User: How does a small binder hold on to a helical surface where aromatic and aliphatic side chains lie among charged ones, many of them acidic? My target is a four helix bundle protein from Bacteroidota, and the binder is a 69-residue minibinder.

Target: MENTGNRIVDISFEFALNVIKFTEMLEDQRIYRLADQLWRSGTSIGANIEEAQCAETRLDFIHKLKIAAKECEETSYWLKICRRHERYPFDESLWQQNEEIKRILSAIIGTSRRRLNNRNRKQ

Starting binder: MLWSAAMIERAFIVVAYDHLKARGVDSPKLAKRIAKEFLKKNLHSKTATQKEFKKLVRNFRKFLRKEYN

Co-folded model of the target and the binder:
């Protein structure tokens, strides 16, 4: 509904909602533990991106985005389990969305690190 | 991790809108009203844990199926 005009914020929010819907399907098939883990990791991506928007320093901004990127990697892990297990559903669209978010986060972090390291800034 | 009431409301508006649109009703205004009214009755704090949020979403989908079928 609300479109912030911030692409990574909007994409990761939509991804979170898609993760929630997919994990409901997993729970309907009684795949509870995986659903719980995927729910947490998948929704945490957007939550950390939202927190990054409120960062007071570039270092804090980078920190929050790195946490989001770590959650993307964990989300990949759970999705790979879905893909490899013969009886679990797998959602290709979720896989592609998570991969896109990873790429965007990596680019933003890289740019922000270069700006932080660009004179006058400390660790 | 805690979800704020604002984030939850934004999520529920989308959930309601998708539900309505699947049934031929394209009304963001109605989706917003439905979500706000449900959360007013069912969200009692300014934040929710993962467990609380998951439960709210399930209850909301059940409510939508019953009241806006």
């Amino acid at each position: 509904m609300e479109n912030t005009g911030n692409r990574i914020v909007d994409i990761s929010f939509e991804f979170a909602l898609n993760v929630i819907k997919f994990t409901e399907m997993l729970e309907d098939q009684r795949i509870y533990r995986l659903a719980d883990q995927l729910w947490r990791s998948g929704t945490s991506i957007g939550a950390n991106i939202e927190e990054a928007q409120c960062a007071e320093t570039r270092l804090d901004f980078i920190h929050k985005l790195k946490i989001a990127a770590k959650e993307c990697e964990e989300t990949s892990y759970w999705l790979k389990i879905c893909r490899r297990h013969e009886r679990y559903p797998f959602d290709e669209s979720l896989w592609q969305q998570n991969e896109e978010i990873k790429r965007i986060l990596s680019a933003i972090i890289g740019t922000s690190r270069r700006r932080l390291n660009n004179r006058n800034r400390k660790q | 991790m805690l979800w704020s009431a604002a984030m939850i409301e934004r999520a529920f508006i989308v959930v309601a809108y998708d539900h309505l649109k699947a049934r031929g009703v394209d009304s963001p205004k109605l989706a917003k009203r439905i979500a706000k009214e449900f959360l007013k009755k069912n969200l009692h704090s300014k934040t929710a844990t993962q467990k609380e949020f998951k439960k709210l979403v399930r209850n909301f989908r059940k409510f939508l199926r019953k009241e806006y079928n």

Expert: It has to cover the greasy patches while giving nearby polar groups partners to replace the water they lose. All structures and binding outcomes here are computed predictions, not measurements. Each candidate carries mutations in the binder and is compared with the template, the best design so far.

User: True or false: W3Y/K54H strengthens predicted binding.

Expert: False; predicted binding gets weaker. In the template, binder Trp3 rests on target Trp39 and Thr43, while binder Lys54 touches that same tryptophan and forms salt bridges with target Glu27 and Asp36. Histidine, shorter and mostly neutral, would probably miss those acids, but this candidate has no reliable modelled placement.

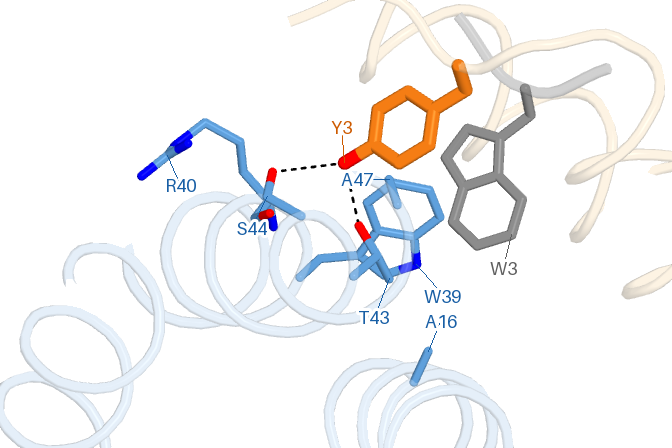
W3Y near target Trp39 and Thr43, with the old side chain gray, the new one orange and target residues blue. Each close-up shows one of several predicted models, with close polar atoms joined by dashes; only those that persist from model to model count as bonds in the text.

User: Sort Q50E into one of three bins: predicted stronger, weaker or unchanged.

Expert: Weaker in the prediction, by a wide margin. Binder Gln50 hydrogen-bonds to the backbone of target Asp36 and lies against target Trp39 and Arg40. The candidate's geometry is uncertain, but glutamate lacks the amide's hydrogen-bond donor and would bring negative charge near an acid.

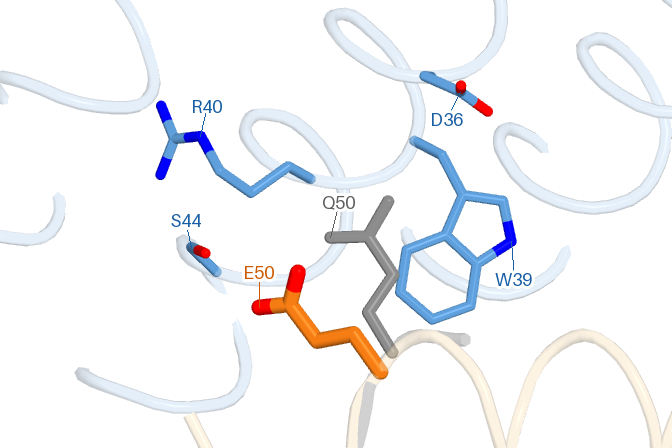
Q50E beside target Asp36, Trp39 and Arg40.

User: With R10H/K54A, is modelled binding tightened or loosened?

Expert: Loosened, by the look of the prediction. Binder Arg10 lies on target Phe13 and pairs with target Glu50, so this candidate replaces two residues that form salt bridges. Lost charge pairing is a plausible cause, though no dependable structure emerges and neither mutation can be singled out.

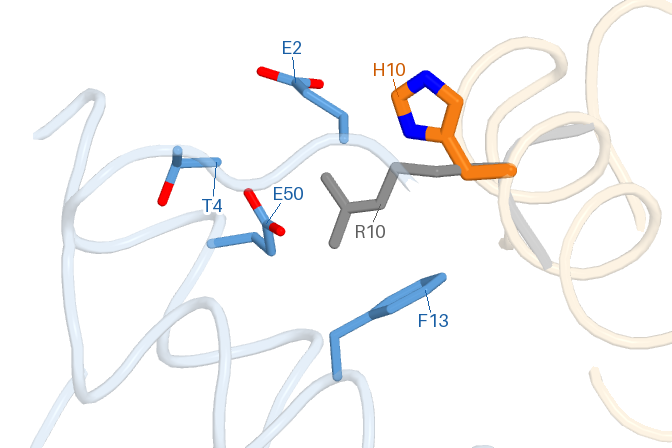
R10H, overlaid on the template's pose, near target Phe13 and Glu50.

User: Is A11Y/K54I predicted to bind worse than the template?

Expert: Yes, it is predicted to be worse. Binder Ala11 only grazes target Phe13 and Leu17, and where a tyrosine would settle is unresolved. It may crowd that spot, while isoleucine cannot replace the salt bridges of binder Lys54. The starting design remains the template.

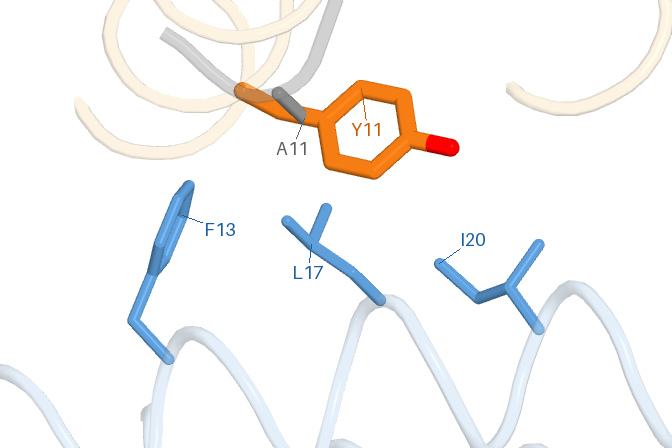
A11Y facing target Phe13, Leu17 and Ile20.

User: Is M1Q/M7F expected to bind more tightly or more loosely than the template?

Expert: Far more tightly in the prediction, and it becomes the template. In the binder's first helix, Met7 touches only target Glu50, whereas Phe7 also reaches target Phe13, Gly46 and Ala47. Such small residues plausibly leave room for a flat ring. Binder position 1 trades contact with target Ala47 for a hydrogen bond to target Ser44, and binder Trp3 gains one to target Thr43. Some packing on target Ile20 and Glu24 is lost. The gain belongs to the pair, since neither mutation is tested alone.

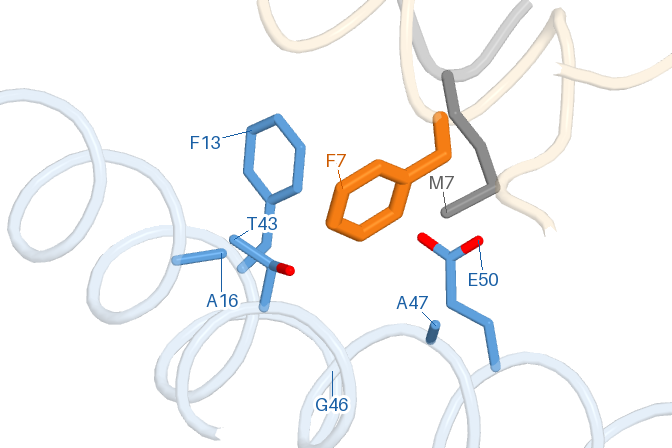
M7F among target Phe13, Gly46, Ala47 and Glu50.

User: True or false: W3Y/R61K improves computed binding.

Expert: False; computed binding weakens. Binder Tyr3 keeps the hydrogen bond to target Thr43 and reaches target Ala47, but gives up the tryptophan's contacts with target Trp39 and Arg40. Binder Lys61 still pairs with target Glu24. The smaller ring may be responsible, although binder Arg10 also loses its salt bridge to target Glu50.

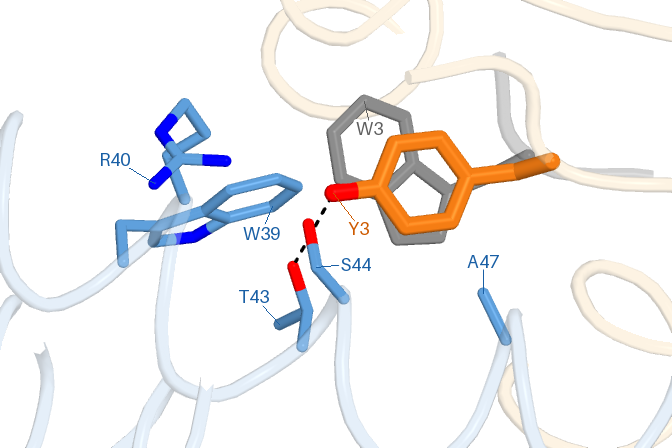
W3Y with target Trp39, Arg40, Thr43 and Ala47.

User: Which predicted bin takes R10Y/R61H: stronger, weaker or no change?

Expert: A much weaker binder, as predicted. The template's Arg10 and Arg61 pair with target Glu50 and Glu24, respectively, from separate binder helices. Neither replacement carries a dependable positive charge, which may release both anchors. The candidate cannot be placed well enough to confirm that.

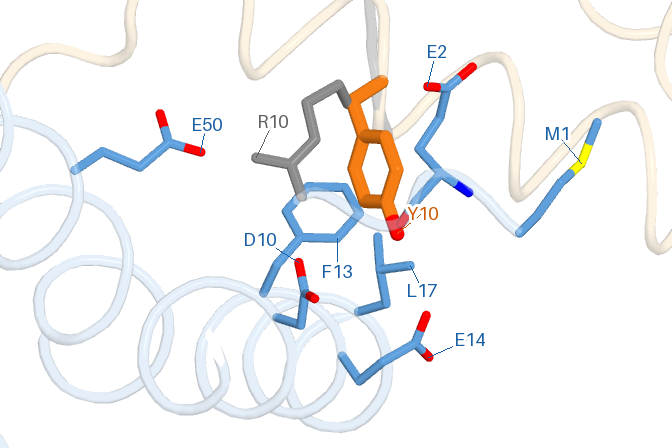
R10Y, superimposed on the template's pose, near target Asp10, Phe13 and Glu50.

User: Does V14R tighten or loosen predicted binding?

Expert: It tightens it, going by the prediction, and V14R joins the template. Binder Val14, in the first helix, touches target Leu17. Arginine keeps that contact, reaches target Met1 and adds a salt bridge to target Glu14. Its hydrocarbon stem seems to do valine's job while its charged tip finds an unused acid, apparently outweighing a little packing lost elsewhere.

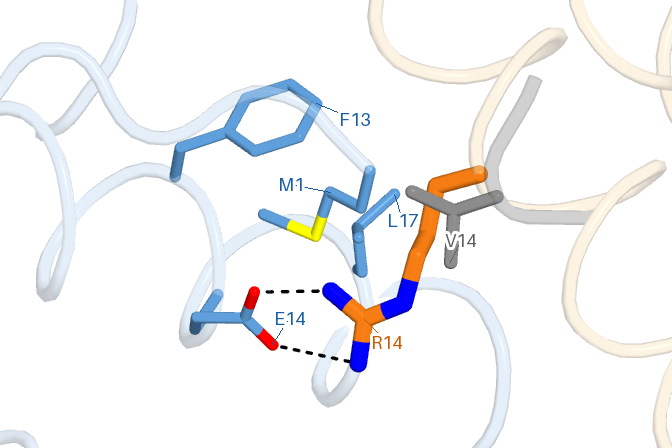
V14R alongside target Met1, Glu14 and Leu17.

User: Is R14M/F53L worse than the template in modelled binding?

Expert: Yes, far worse as modelled. Binder Met14 spreads over target Met1, Glu2, Phe13 and Leu17, but has no salt bridge to target Glu14. Binder Leu53 still meets target Trp39, now without an aromatic ring. The wider packing seemingly cannot repay the loss of the charge, the ring or both.

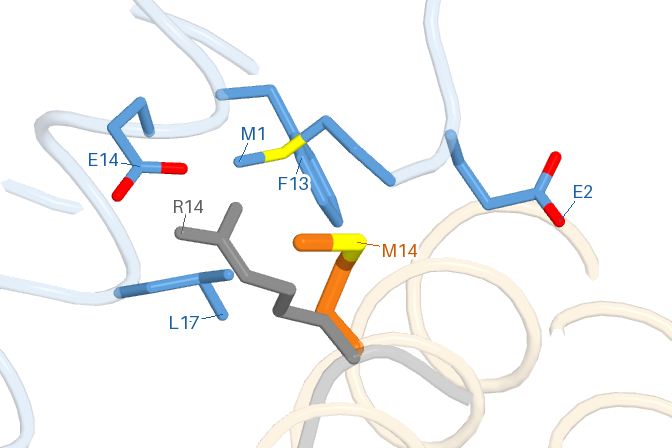
R14M near target Met1, Glu2, Phe13, Glu14 and Leu17.

User: Would Q50R be expected to hold the target more tightly or more loosely?

Expert: Much more loosely, the prediction says. Binder Arg50 makes a salt bridge with target Asp36 and contacts target Trp39 and Arg40, yet loses glutamine's hydrogen bond to the Asp36 backbone. Together with Q50E, this suggests that the position suits a neutral amide of the right length better than either charge.

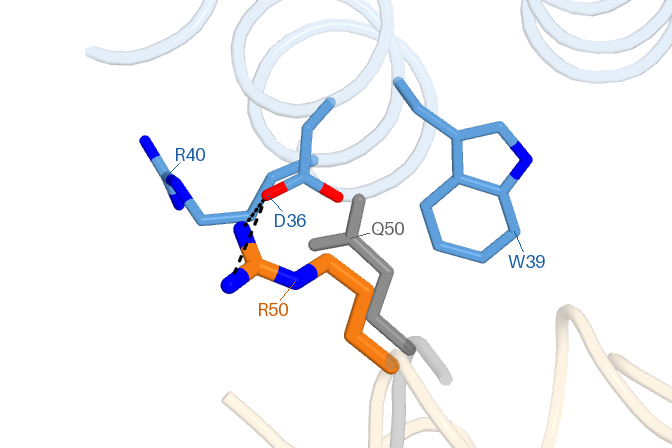
Q50R against target Asp36, Trp39 and Arg40.

User: True or false: W3Y/R61L makes predicted binding stronger.

Expert: False; predicted binding falls sharply. Binder Leu61 only brushes target Glu24, where arginine forms a salt bridge. Binder Tyr3 holds on to target Trp39 and Thr43 but loses target Arg40. The drop is larger than with W3Y/R61K, which suggests that charge at position 61 matters, though the templates differ.

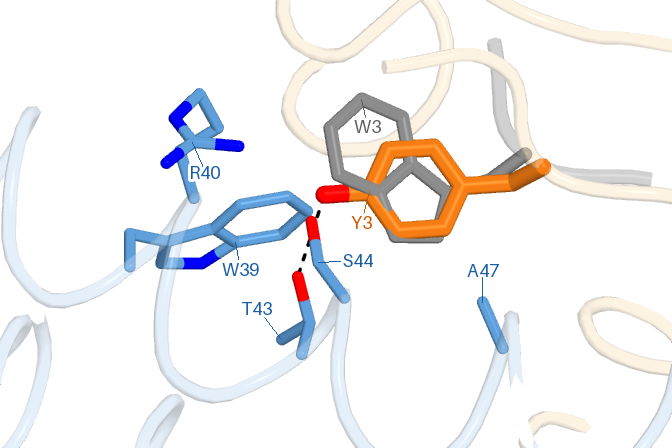
W3Y beside target Trp39, Arg40, Thr43 and Ala47.

User: Sort Y17I/K54L by its prediction: stronger, weaker or no change.

Expert: Predicted to be far weaker. Binder position 17 makes only glancing contact around target Met1 with either side chain. Binder Leu54, in the third helix, retains packing against target Trp39 but forfeits the salt bridges to target Glu27 and Asp36, making it the likelier cause.

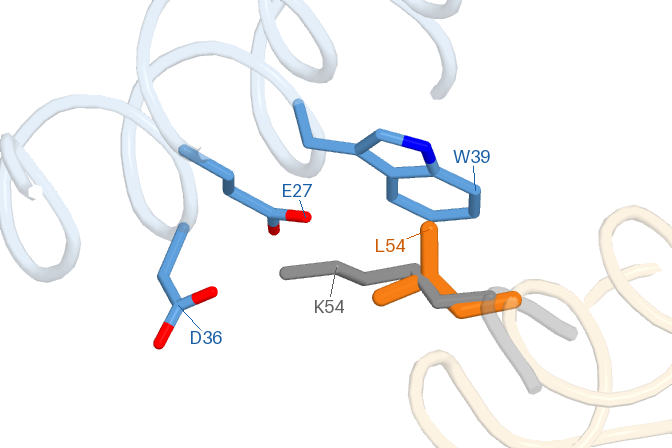
K54L facing target Glu27, Asp36 and Trp39.

User: With F7V/K54R, is computed binding tightened or loosened?

Expert: Greatly loosened, as computed. Binder Phe7 covers target Phe13, Ala47 and Glu50, whereas valine scarcely reaches Phe13. Binder Arg54 preserves the salt bridges to target Glu27 and Asp36, so suspicion falls mainly on the missing ring. Binder Trp3 also loses its contact with target Arg40 and its hydrogen bond to target Thr43.

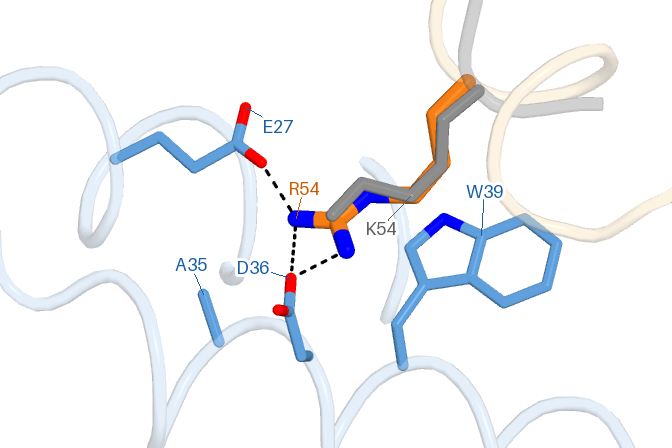
K54R with target Glu27, Asp36 and Trp39.

User: Is V57L/R58K expected to bind worse than the template?

Expert: No, it is predicted to bind better, and both mutations enter the template. Binder Leu57, like valine, only skims target Ile20 and Glu24. Binder Lys58 gives up arginine's salt bridge to target Glu27 and finds no lasting partner on the target. These contacts do not explain the improvement.

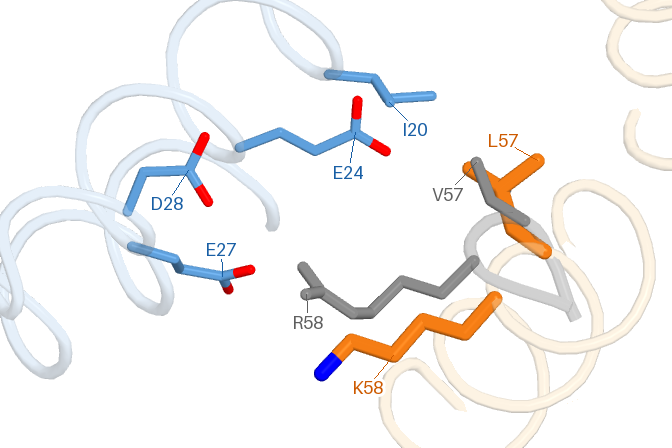
V57L/R58K near target Ile20, Glu24, Glu27 and Asp28.

User: Does P28L bind more tightly or more loosely in the prediction?

Expert: Neither; it is predicted to bind about as well, so the template keeps proline. Binder Pro28, in the second helix, hardly meets target Met1, and leucine makes no persistent contact. The position probably lies too far toward the edge to matter much.

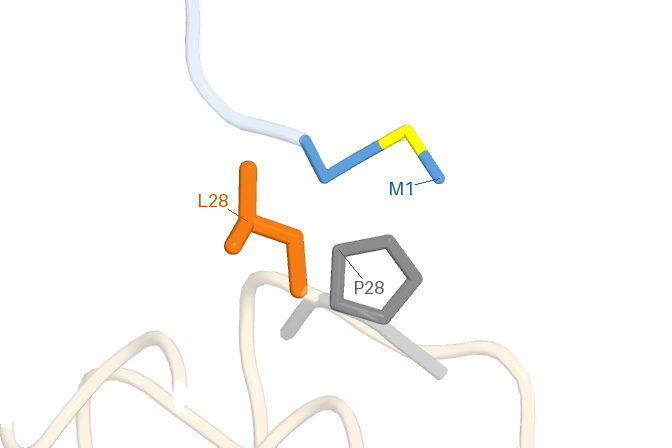
P28L near target Met1.

User: True or false: Q1M/W3Y strengthens modelled binding.

Expert: False; modelled binding gets weaker. Binder Met1 keeps glutamine's contact with target Ser44 and adds target Ala47. Binder Tyr3 preserves the hydrogen bond to target Thr43 but leaves target Trp39 and Arg40. Tyrosine appears to copy tryptophan's polar role without matching its breadth.

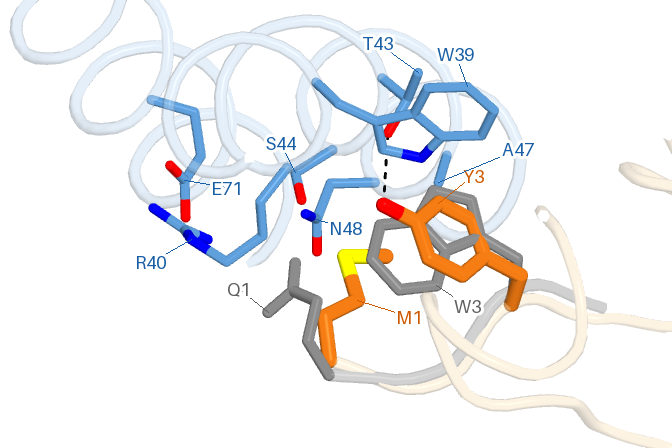
Q1M/W3Y with target Trp39, Arg40, Thr43, Ser44 and Ala47.

User: Which design ranks best overall?

Expert: The one carrying M1Q/M7F/V14R/V57L/R58K. It is predicted to bind far better than the starting design, and its interface is modelled with confidence.

Its sequence: QLWSAAFIERAFIRVAYDHLKARGVDSPKLAKRIAKEFLKKNLHSKTATQKEFKKLLKNFRKFLRKEYN

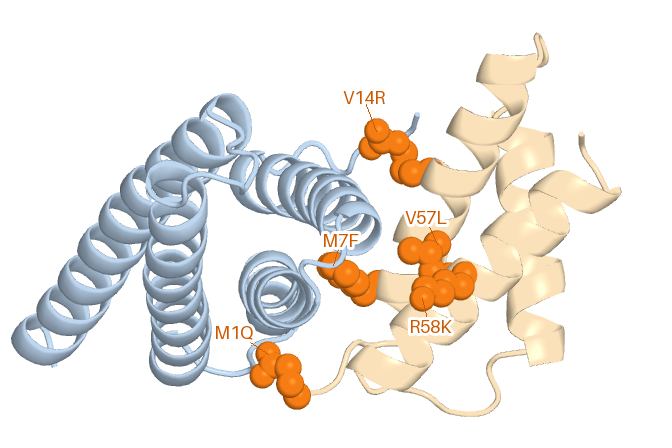
The whole final complex, with the target pale blue, the binder pale orange and side chains that differ from the start as orange spheres.

User: What does this target want from a binder?

Expert: The predictions favor broad aromatic side chains on the target's nonpolar patches. Binder Trp3 spans target Trp39, Arg40 and Thr43, binder Phe7 covers target Phe13, Gly46 and Ala47, and binder Phe53 also leans on target Trp39.

Around these, they favor long, positive side chains that reach the target's acids: binder Arg10 to target Asp10 and Glu50, binder Arg14 to target Glu14, binder Lys54 to target Glu27 and Asp36, and binder Arg61 to target Glu24. The first three also lie against hydrophobic neighbors. At binder position 50, they favor neutral glutamine, hydrogen-bonded to the target backbone.

They disfavor shrinking the aromatics, neutralizing those positive residues or charging position 50. The evidence is cleanest at binder positions 14 and 50, where mutations are tested alone, while the other preferences are inferred from pairs. A salt bridge by itself promises little: predicted binding drops when Q50R adds one and rises when V57L/R58K gives one up.